How does a small protein grip a surface made mostly of loops, where oily side chains lie among polar groups and exposed backbone? That is the chemical problem posed by this site on a cytochrome c domain-containing protein from Pseudomonadota. The binder is a 63-residue minibinder that faces it with two helices joined by a loop.

Target sequence: MKKLWSIALFGLVTGISHAQTPSGKTLFGNNCAACHQAGGQGIPGAFPALKGDKFVLGDPDKVVETVIGGRGGMPTFNSSLNDTQIAAVVTFIRGEWGNNAAPVSVEQVAAVRKTVAAKEGEGGTKGN

Starting binder sequence: PLSQEEAGEIIKTAFKIMAAIILEHLRRNGGDPDSPKSQRFQRRLNRIVIRFIREVQAIADAN

Structure prediction before any mutation:
């Protein structure tokens, strides 16, 4: 019977939020969850899962590169999310839903974005 | 005037619409998201949505 508790707190707290800087959770909700779902489970046959995904849990530079450059049907976020925002949302993805991978720094995102820009973004996943 | 929070809600809605359109396209056309035809449709839709999102963000930033 959790619903009765939520009503009282929910109504009052919304008026005091000054947190105008988007969190990784908020950025995920705004930019990613429509396809990958709030639980990171994706939609089989359409949008891949992020929860427990070996690619997501692996090399953070490759995850960041995918967000910056897009992949297949996934849009590029190069122009819509800055380095701080990408660091926040990738850190959220890597640490949510039982995922337990290390956070991603703004410096890592900046370095990957610079690399993607130098290569014109097309070969994306490998710096070769 | 458009606040950053309001822009965020509009952006979320735009991606929800994009996802719904992609899902319907896949349902109607054989369901392979990785086929060249499906990827071409999704890329074209993505460009429209990303342009819209950039304009929404620009409006919010101009406040």
């Amino acid at each position: 019977m959790k619903k009765l508790w939520s009503i009282a707190l929910f109504g009052l707290v919304t008026g005091i939020s000054h947190a105008q800087t988007p969190s990784g959770k908020t950025l995920f909700g705004n930019n990613c969850a429509a396809c990958h779902q709030a639980g990171g489970q994706g939609i089989p046959g359409a949008f891949p899962a992020l929860k427990g995904d070996k690619f997501v849990l692996g090399d953070p530079d490759k995850v960041v590169e995918t967000v910056i450059g897009g992949r297949g049907g996934m849009p590029t976020f190069n122009s819509s999310l800055n380095d701080t925002q990408i660091a926040a949302v990738v850190t959220f993805i890597r640490g949510e839903w039982g995922n337990n991978a290390a956070p991603v720094s703004v410096e890592q995102v900046a370095a990957v974005r610079k690399t993607v820009a130098a290569k014109e973004g097309e070969g994306g996943t490998k710096g070769n | 005037p458009l606040s950053q929070e309001e822009a965020g809600e509009i952006i979320k809605t735009a991606f929800k619409i994009m996802a719904a359109i992609i899902l319907e396209h896949l349902r109607r056309n054989g369901g392979d998201p990785d086929s060249p035809k499906s990827q071409r449709f999704q890329r074209r839709l993505n460009r429209i949505v990303i342009r819209f999102i950039r304009e929404v963000q620009a409006i919010a930033d101009a406040n």

All structures and outcomes here are computed, and none has been checked by experiment. Each round makes one swap in the current lead, the best binder so far, and compares the variant with it.

## Round 1: P33

What does P33→Y do in the binder's connecting loop? Predicted binding is weaker, and the starting design remains the current lead. Proline rests against the target's G45, whereas the tyrosine variant cannot be placed reliably on the target. Proline's rigid ring may help shape the loop for this close approach.

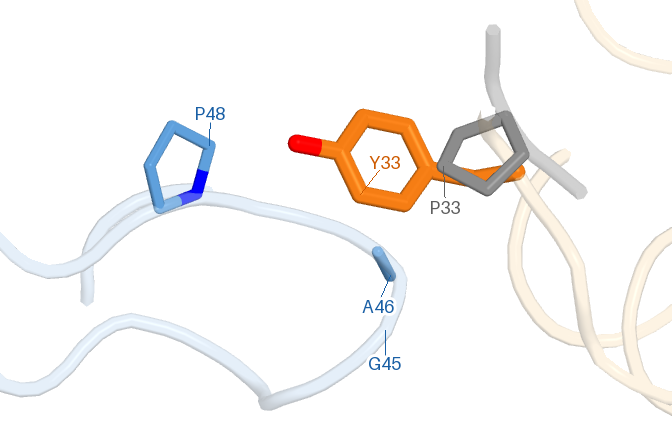
P33→Y, with the old side chain in gray, the new one in orange and target residues G45, A46 and P48 in blue. These views use one predicted model apiece and draw its polar contacts as dashes; only those that persist from model to model count as bonds in the text.

## Round 2: I11

How does the first helix respond to I11→T? Predicted binding becomes much stronger, and this variant is now the current lead. Both isoleucine and threonine only graze the target's N30 and N31, while elsewhere the binder's Q39 gains a hydrogen bond to the backbone of target G73. A smaller, more polar residue may suit the neighboring asparagines, but the local contacts do not explain so large a gain.

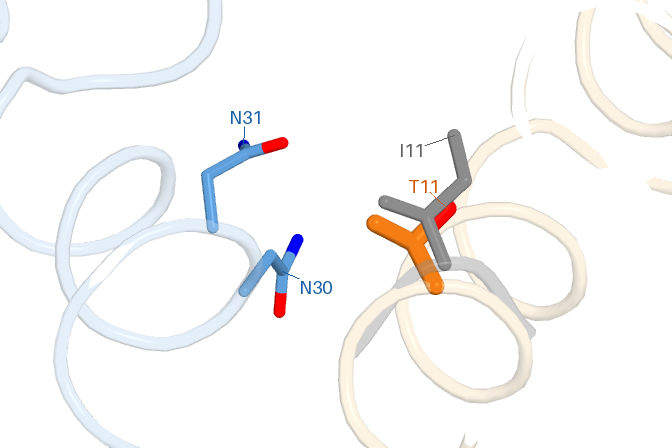
I11→T beside target residues N30 and N31.

## Round 3: L26

What comes of L26→Y, near the end of the first helix? The swap leaves predicted binding much weaker. Tyrosine meets the target's A46 as leucine does, but the hydrogen bond from binder Q39 to target G73 disappears. The larger ring may shift the binder enough to disturb the other helix.

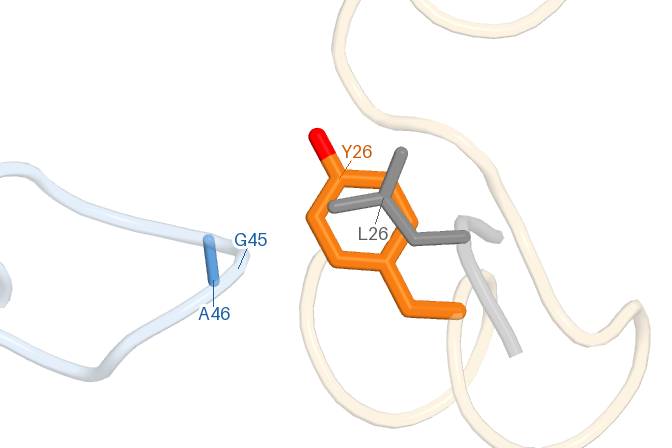
L26→Y with target residues G45 and A46.

## Round 4: I50

Does I50→V, in the second helix, make a difference? It does: predicted binding is weaker. Isoleucine lies against the target's P75, while the shorter valine touches target T76 instead. Binder F15 picks up contact with P75, but binder R54 loses target S79. Isoleucine's extra carbon probably helps seat this part of the helix.

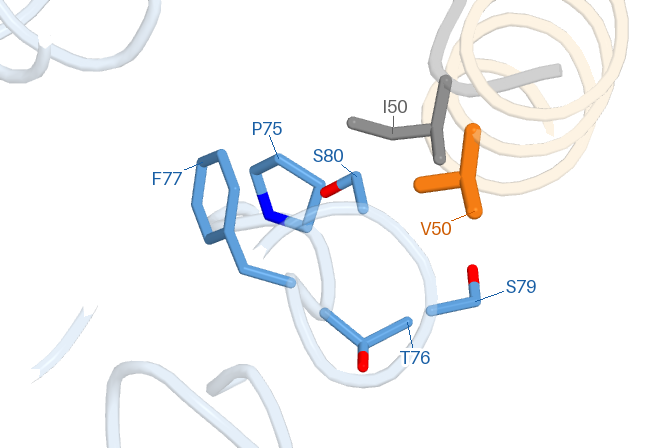
I50→V near target residues P75, T76, F77, S79 and S80.

## Round 5: A19

What happens with A19→K, midway along the first helix? Predicted binding is far weaker. Alanine sits against the target's F47, and with lysine no dependable arrangement of the complex emerges. A spot that fits a methyl group beside an aromatic ring probably has little room for a long, charged chain.

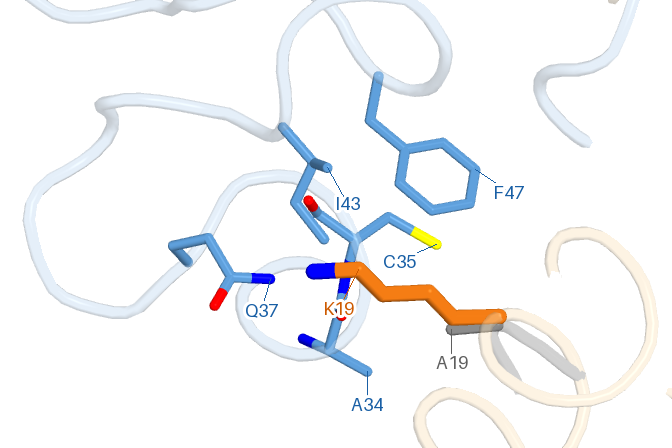
A19→K laid onto the earlier design's pose, near target residues A34, C35, Q37, I43 and F47.

## Round 6: N46

How does N46→Y fare in the second helix? It gives much weaker predicted binding. Asparagine hydrogen-bonds to the backbone of target G73 and touches target P75, and tyrosine keeps only the P75 contact. Binder M18 also loses P75, and binder Q39 loses its bond to G73. The ring seems unable to replace a compact amide so close to the target's backbone.

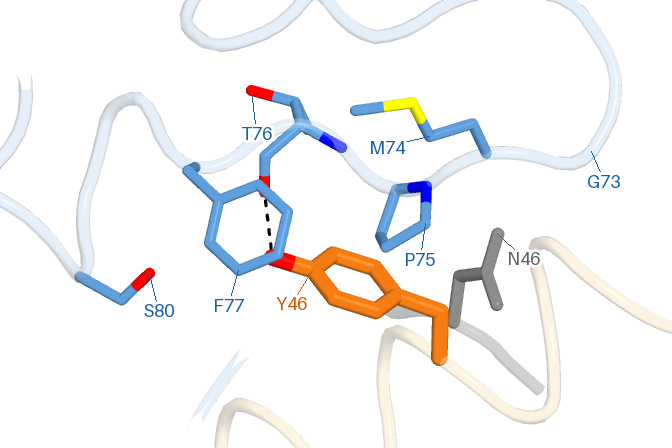
N46→Y with target residues G73, M74, P75, T76 and F77.

## Round 7: R54

What follows from R54→V, farther along the second helix? Predicted binding is stronger, so V54 joins T11 in the current lead. Arginine contacts the target's S79, while valine lies against both S79 and S80. A short, branched side chain may settle against these serines more easily than a long, flexible, charged one.

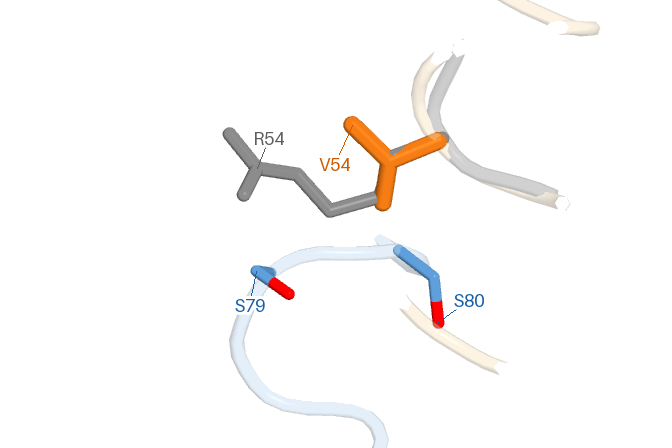
R54→V beside target residues S79 and S80.

## Round 8: T11

With V54 in place, what does T11→I do? Restoring isoleucine makes predicted binding much weaker, and threonine stays. Either residue makes only glancing contact with the target's N30 and N31, so the contacts again offer no explanation. The preference for threonine does, however, hold with either arginine or valine at binder position 54.

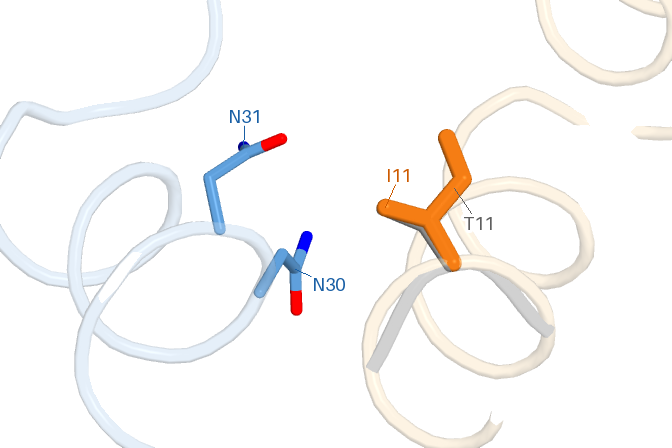
T11→I beside target residues N30 and N31.

## Round 9: F15

What is the effect of F15→I, which trades one oily side chain for another? Much weaker predicted binding results. Phenylalanine spans the target's N31 and F77, but isoleucine reaches only N31. The aromatic ring probably supplies the length and flat surface needed to meet the target's own ring.

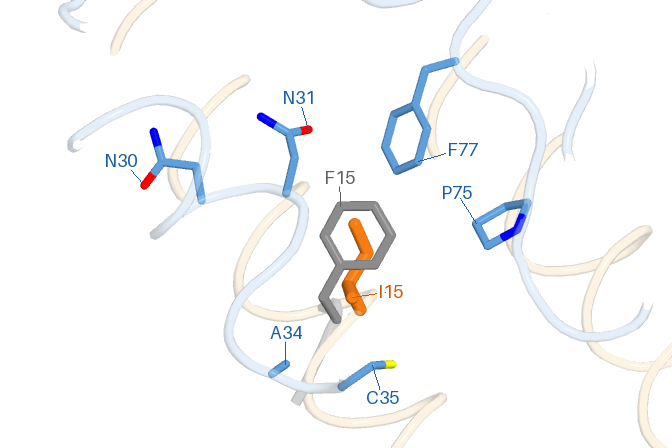
F15→I among target residues N30, N31, A34, C35, P75 and F77.

## Round 10: K12

Does K12→Q, which removes a positive charge, matter? Predicted binding is essentially unchanged, and the current lead keeps lysine. Lysine leans on the target's N30. Glutamine touches both G29 and N30 of the target and hydrogen-bonds to N30, with a backbone-to-backbone bond there as well. Such bonds may only repay the cost of taking polar groups away from water.

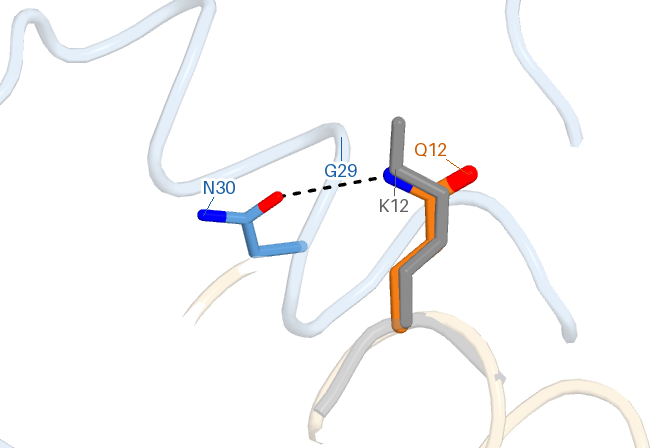
K12→Q with target residues G29 and N30.

## Round 11: N46

How does N46→Y behave now that the binder carries V54? Once more, predicted binding is far weaker. Tyrosine retains target P75 but gives up the hydrogen bond to target G73. Binder Q39 loses its own bond to G73, and binder I50 comes away from P75. A new bond from binder R43 to the backbone of target G72 does not compensate, which suggests that the ring disrupts the fit along this loop.

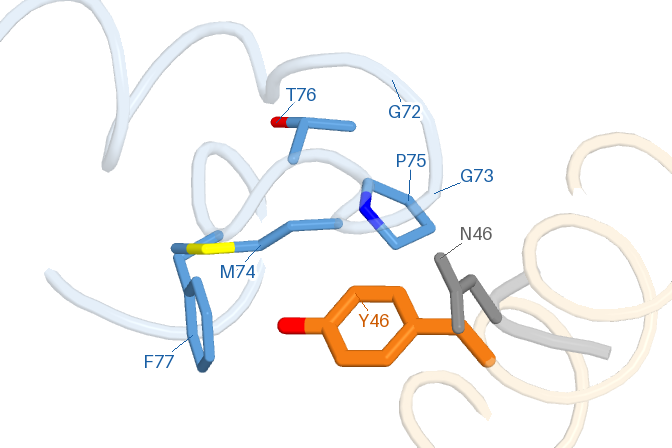
N46→Y along the target stretch from G72 to F77.

## Round 12: L23

What does L23→E bring to the first helix? It makes predicted binding much weaker. Leucine nestles against the target's I43 and F47, whereas the glutamate variant has no trustworthy modelled position. Burying a negative charge against these oily residues would probably cost it its surrounding water and offer little in return.

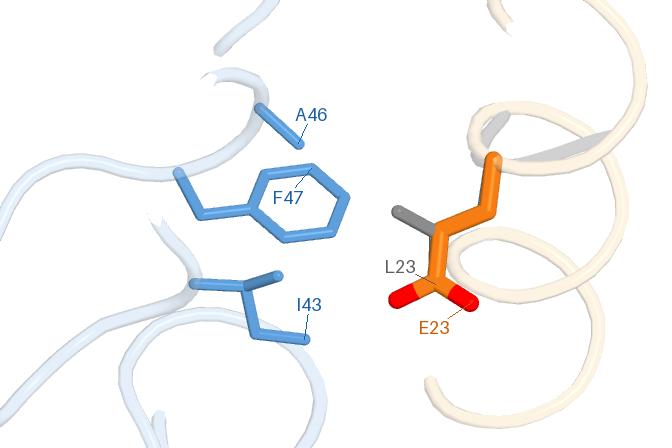
L23→E laid onto the earlier design's pose, with target residues I43, A46 and F47.

## Round 13: Q39

How does Q39→L play out, early in the second helix? Predicted binding comes out stronger, and L39 is carried forward with T11 and V54. Glutamine touches the target's G72 and hydrogen-bonds to the backbone of G73. Leucine keeps the G72 contact without that bond, while binder R43 gains a bond to the G72 backbone. The benefit may come from leucine's nonpolar surface, the arginine's new bond, or both.

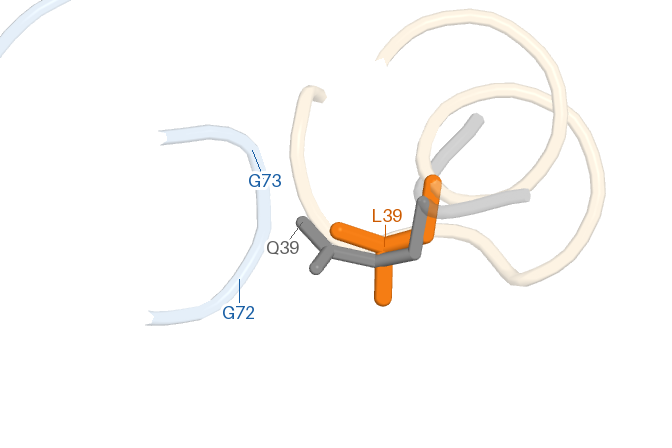
Q39→L beside target residues G72 and G73.

## Round 14: T11

What changes when T11→S removes a methyl group? Predicted binding stays about level, so threonine is kept. Threonine brushes the target's N30 and N31, and serine brushes only N30. Taken with the isoleucine results, this suggests that a small side chain bearing a hydroxyl matters more here than its exact shape.

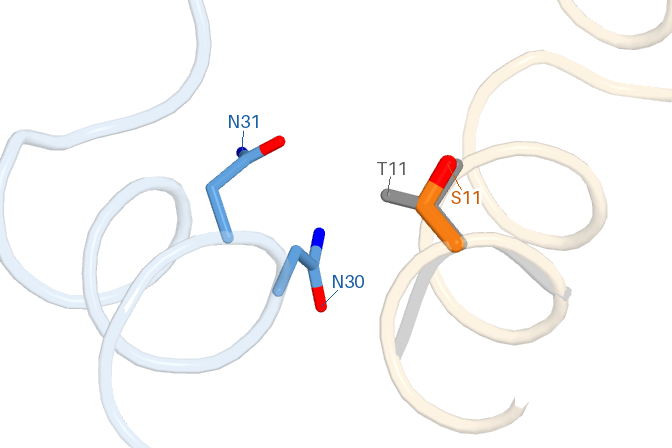
T11→S with target residues N30 and N31.

## Round 15: F15

Where does F15→Q leave the design? Its predicted binding is much weaker. Phenylalanine contacts the target's N31 and F77, but the glutamine variant's placement is too uncertain to describe. Since oily isoleucine and polar glutamine both fall well short, the ring itself is probably what this position needs.

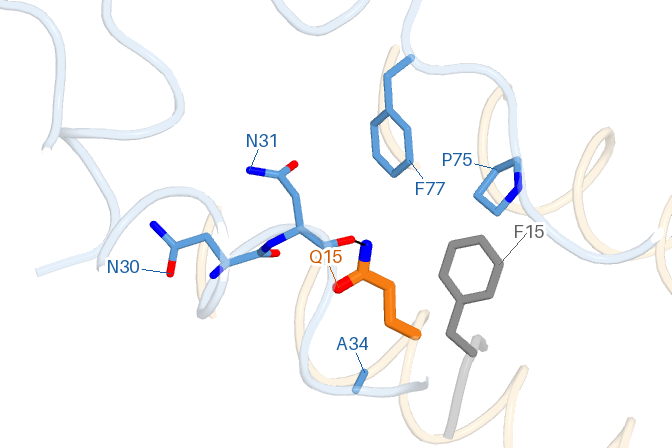
F15→Q among target residues N30, N31, A34, P75 and F77.

## Round 16: A19

What does an aromatic ring do in A19→Y? Predicted binding turns far weaker. Alanine fits against the target's F47, and with tyrosine the binder finds no well-defined position. Lysine and tyrosine differ in chemistry but are both much larger than alanine, so crowding is the likeliest shared cause.

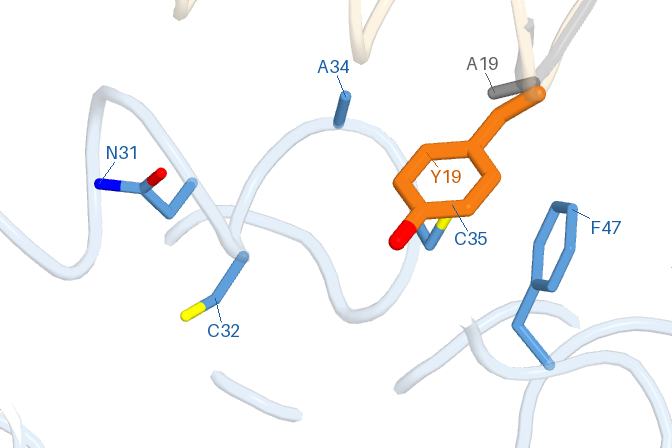
A19→Y laid onto the earlier design's pose, near target residues N31, C32, A34, C35 and F47.

## Round 17: L23

How does the binder take L23→P? Predicted binding is much weaker, and leucine stays. Leucine covers the target's I43 and F47, while the proline variant yields no reliable complex. Proline lacks leucine's reach and cannot donate a helical backbone hydrogen bond, so it may both uncover the oily patch and bend the helix.

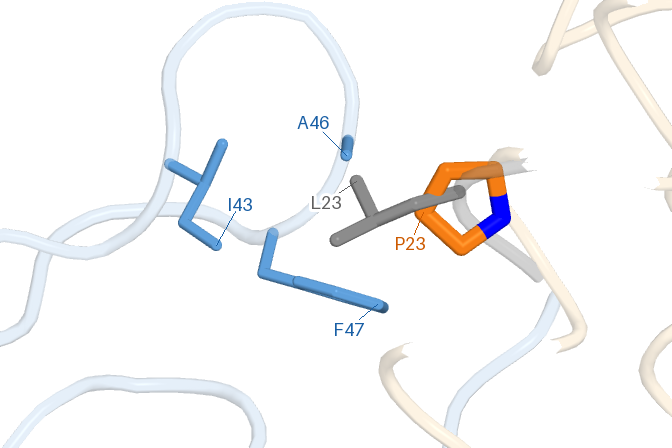
L23→P laid onto the earlier design's pose, with target residues I43, A46 and F47.

## The overall best design

Which design ranks highest? It carries I11→T + Q39→L + R54→V. Its predicted binding is much stronger than that of the starting design, and its interface is modelled with confidence.

Final binder sequence: PLSQEEAGEITKTAFKIMAAIILEHLRRNGGDPDSPKSLRFQRRLNRIVIRFIVEVQAIADAN

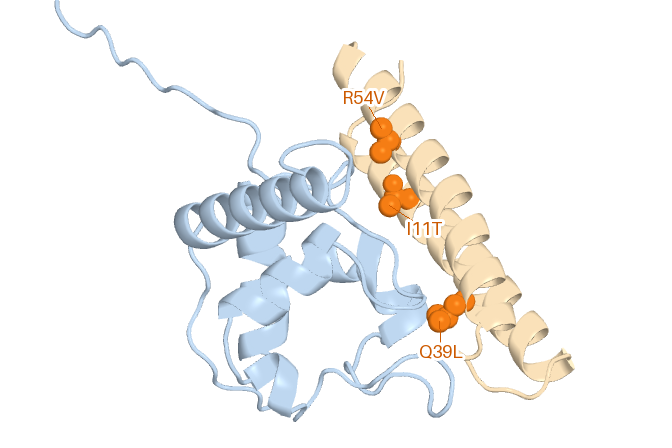
The whole final complex, with the target in pale blue, the binder in pale orange and the side chains that differ from the start as orange spheres.

## What the target wants from a binder

What do the predictions favor along the first helix? They favor a closely fitted nonpolar face: aromatic F15 reaching the target's N31 and F77, tiny A19 against target F47, L23 over target I43 and F47, and L26 beside target A46. Binder M18 and I22 also line this face, though neither is varied. At the edge, binder position 11 does best with threonine or serine, and position 12 accepts lysine or glutamine. In the loop, proline at 33 is preferred to tyrosine.

And along the second helix? Here the predictions favor nonpolar contacts mixed with hydrogen bonds to the target's backbone. Binder L39 meets target G72, I50 meets target P75, and V54 meets target S79 and S80. Among them, the compact amide of binder N46 bonds to target G73, and binder R43 bonds to target G72.

What is best avoided? Predicted binding is weaker with bulky residues at binder position 19, tyrosine at 26 or 46, glutamate or proline at 23, isoleucine at 11, valine at 50, or loss of the ring at 15. Extra hydrogen bonds do not by themselves make predicted binding stronger, so the better guide is how well each side chain's size and polarity match the patch of target it faces.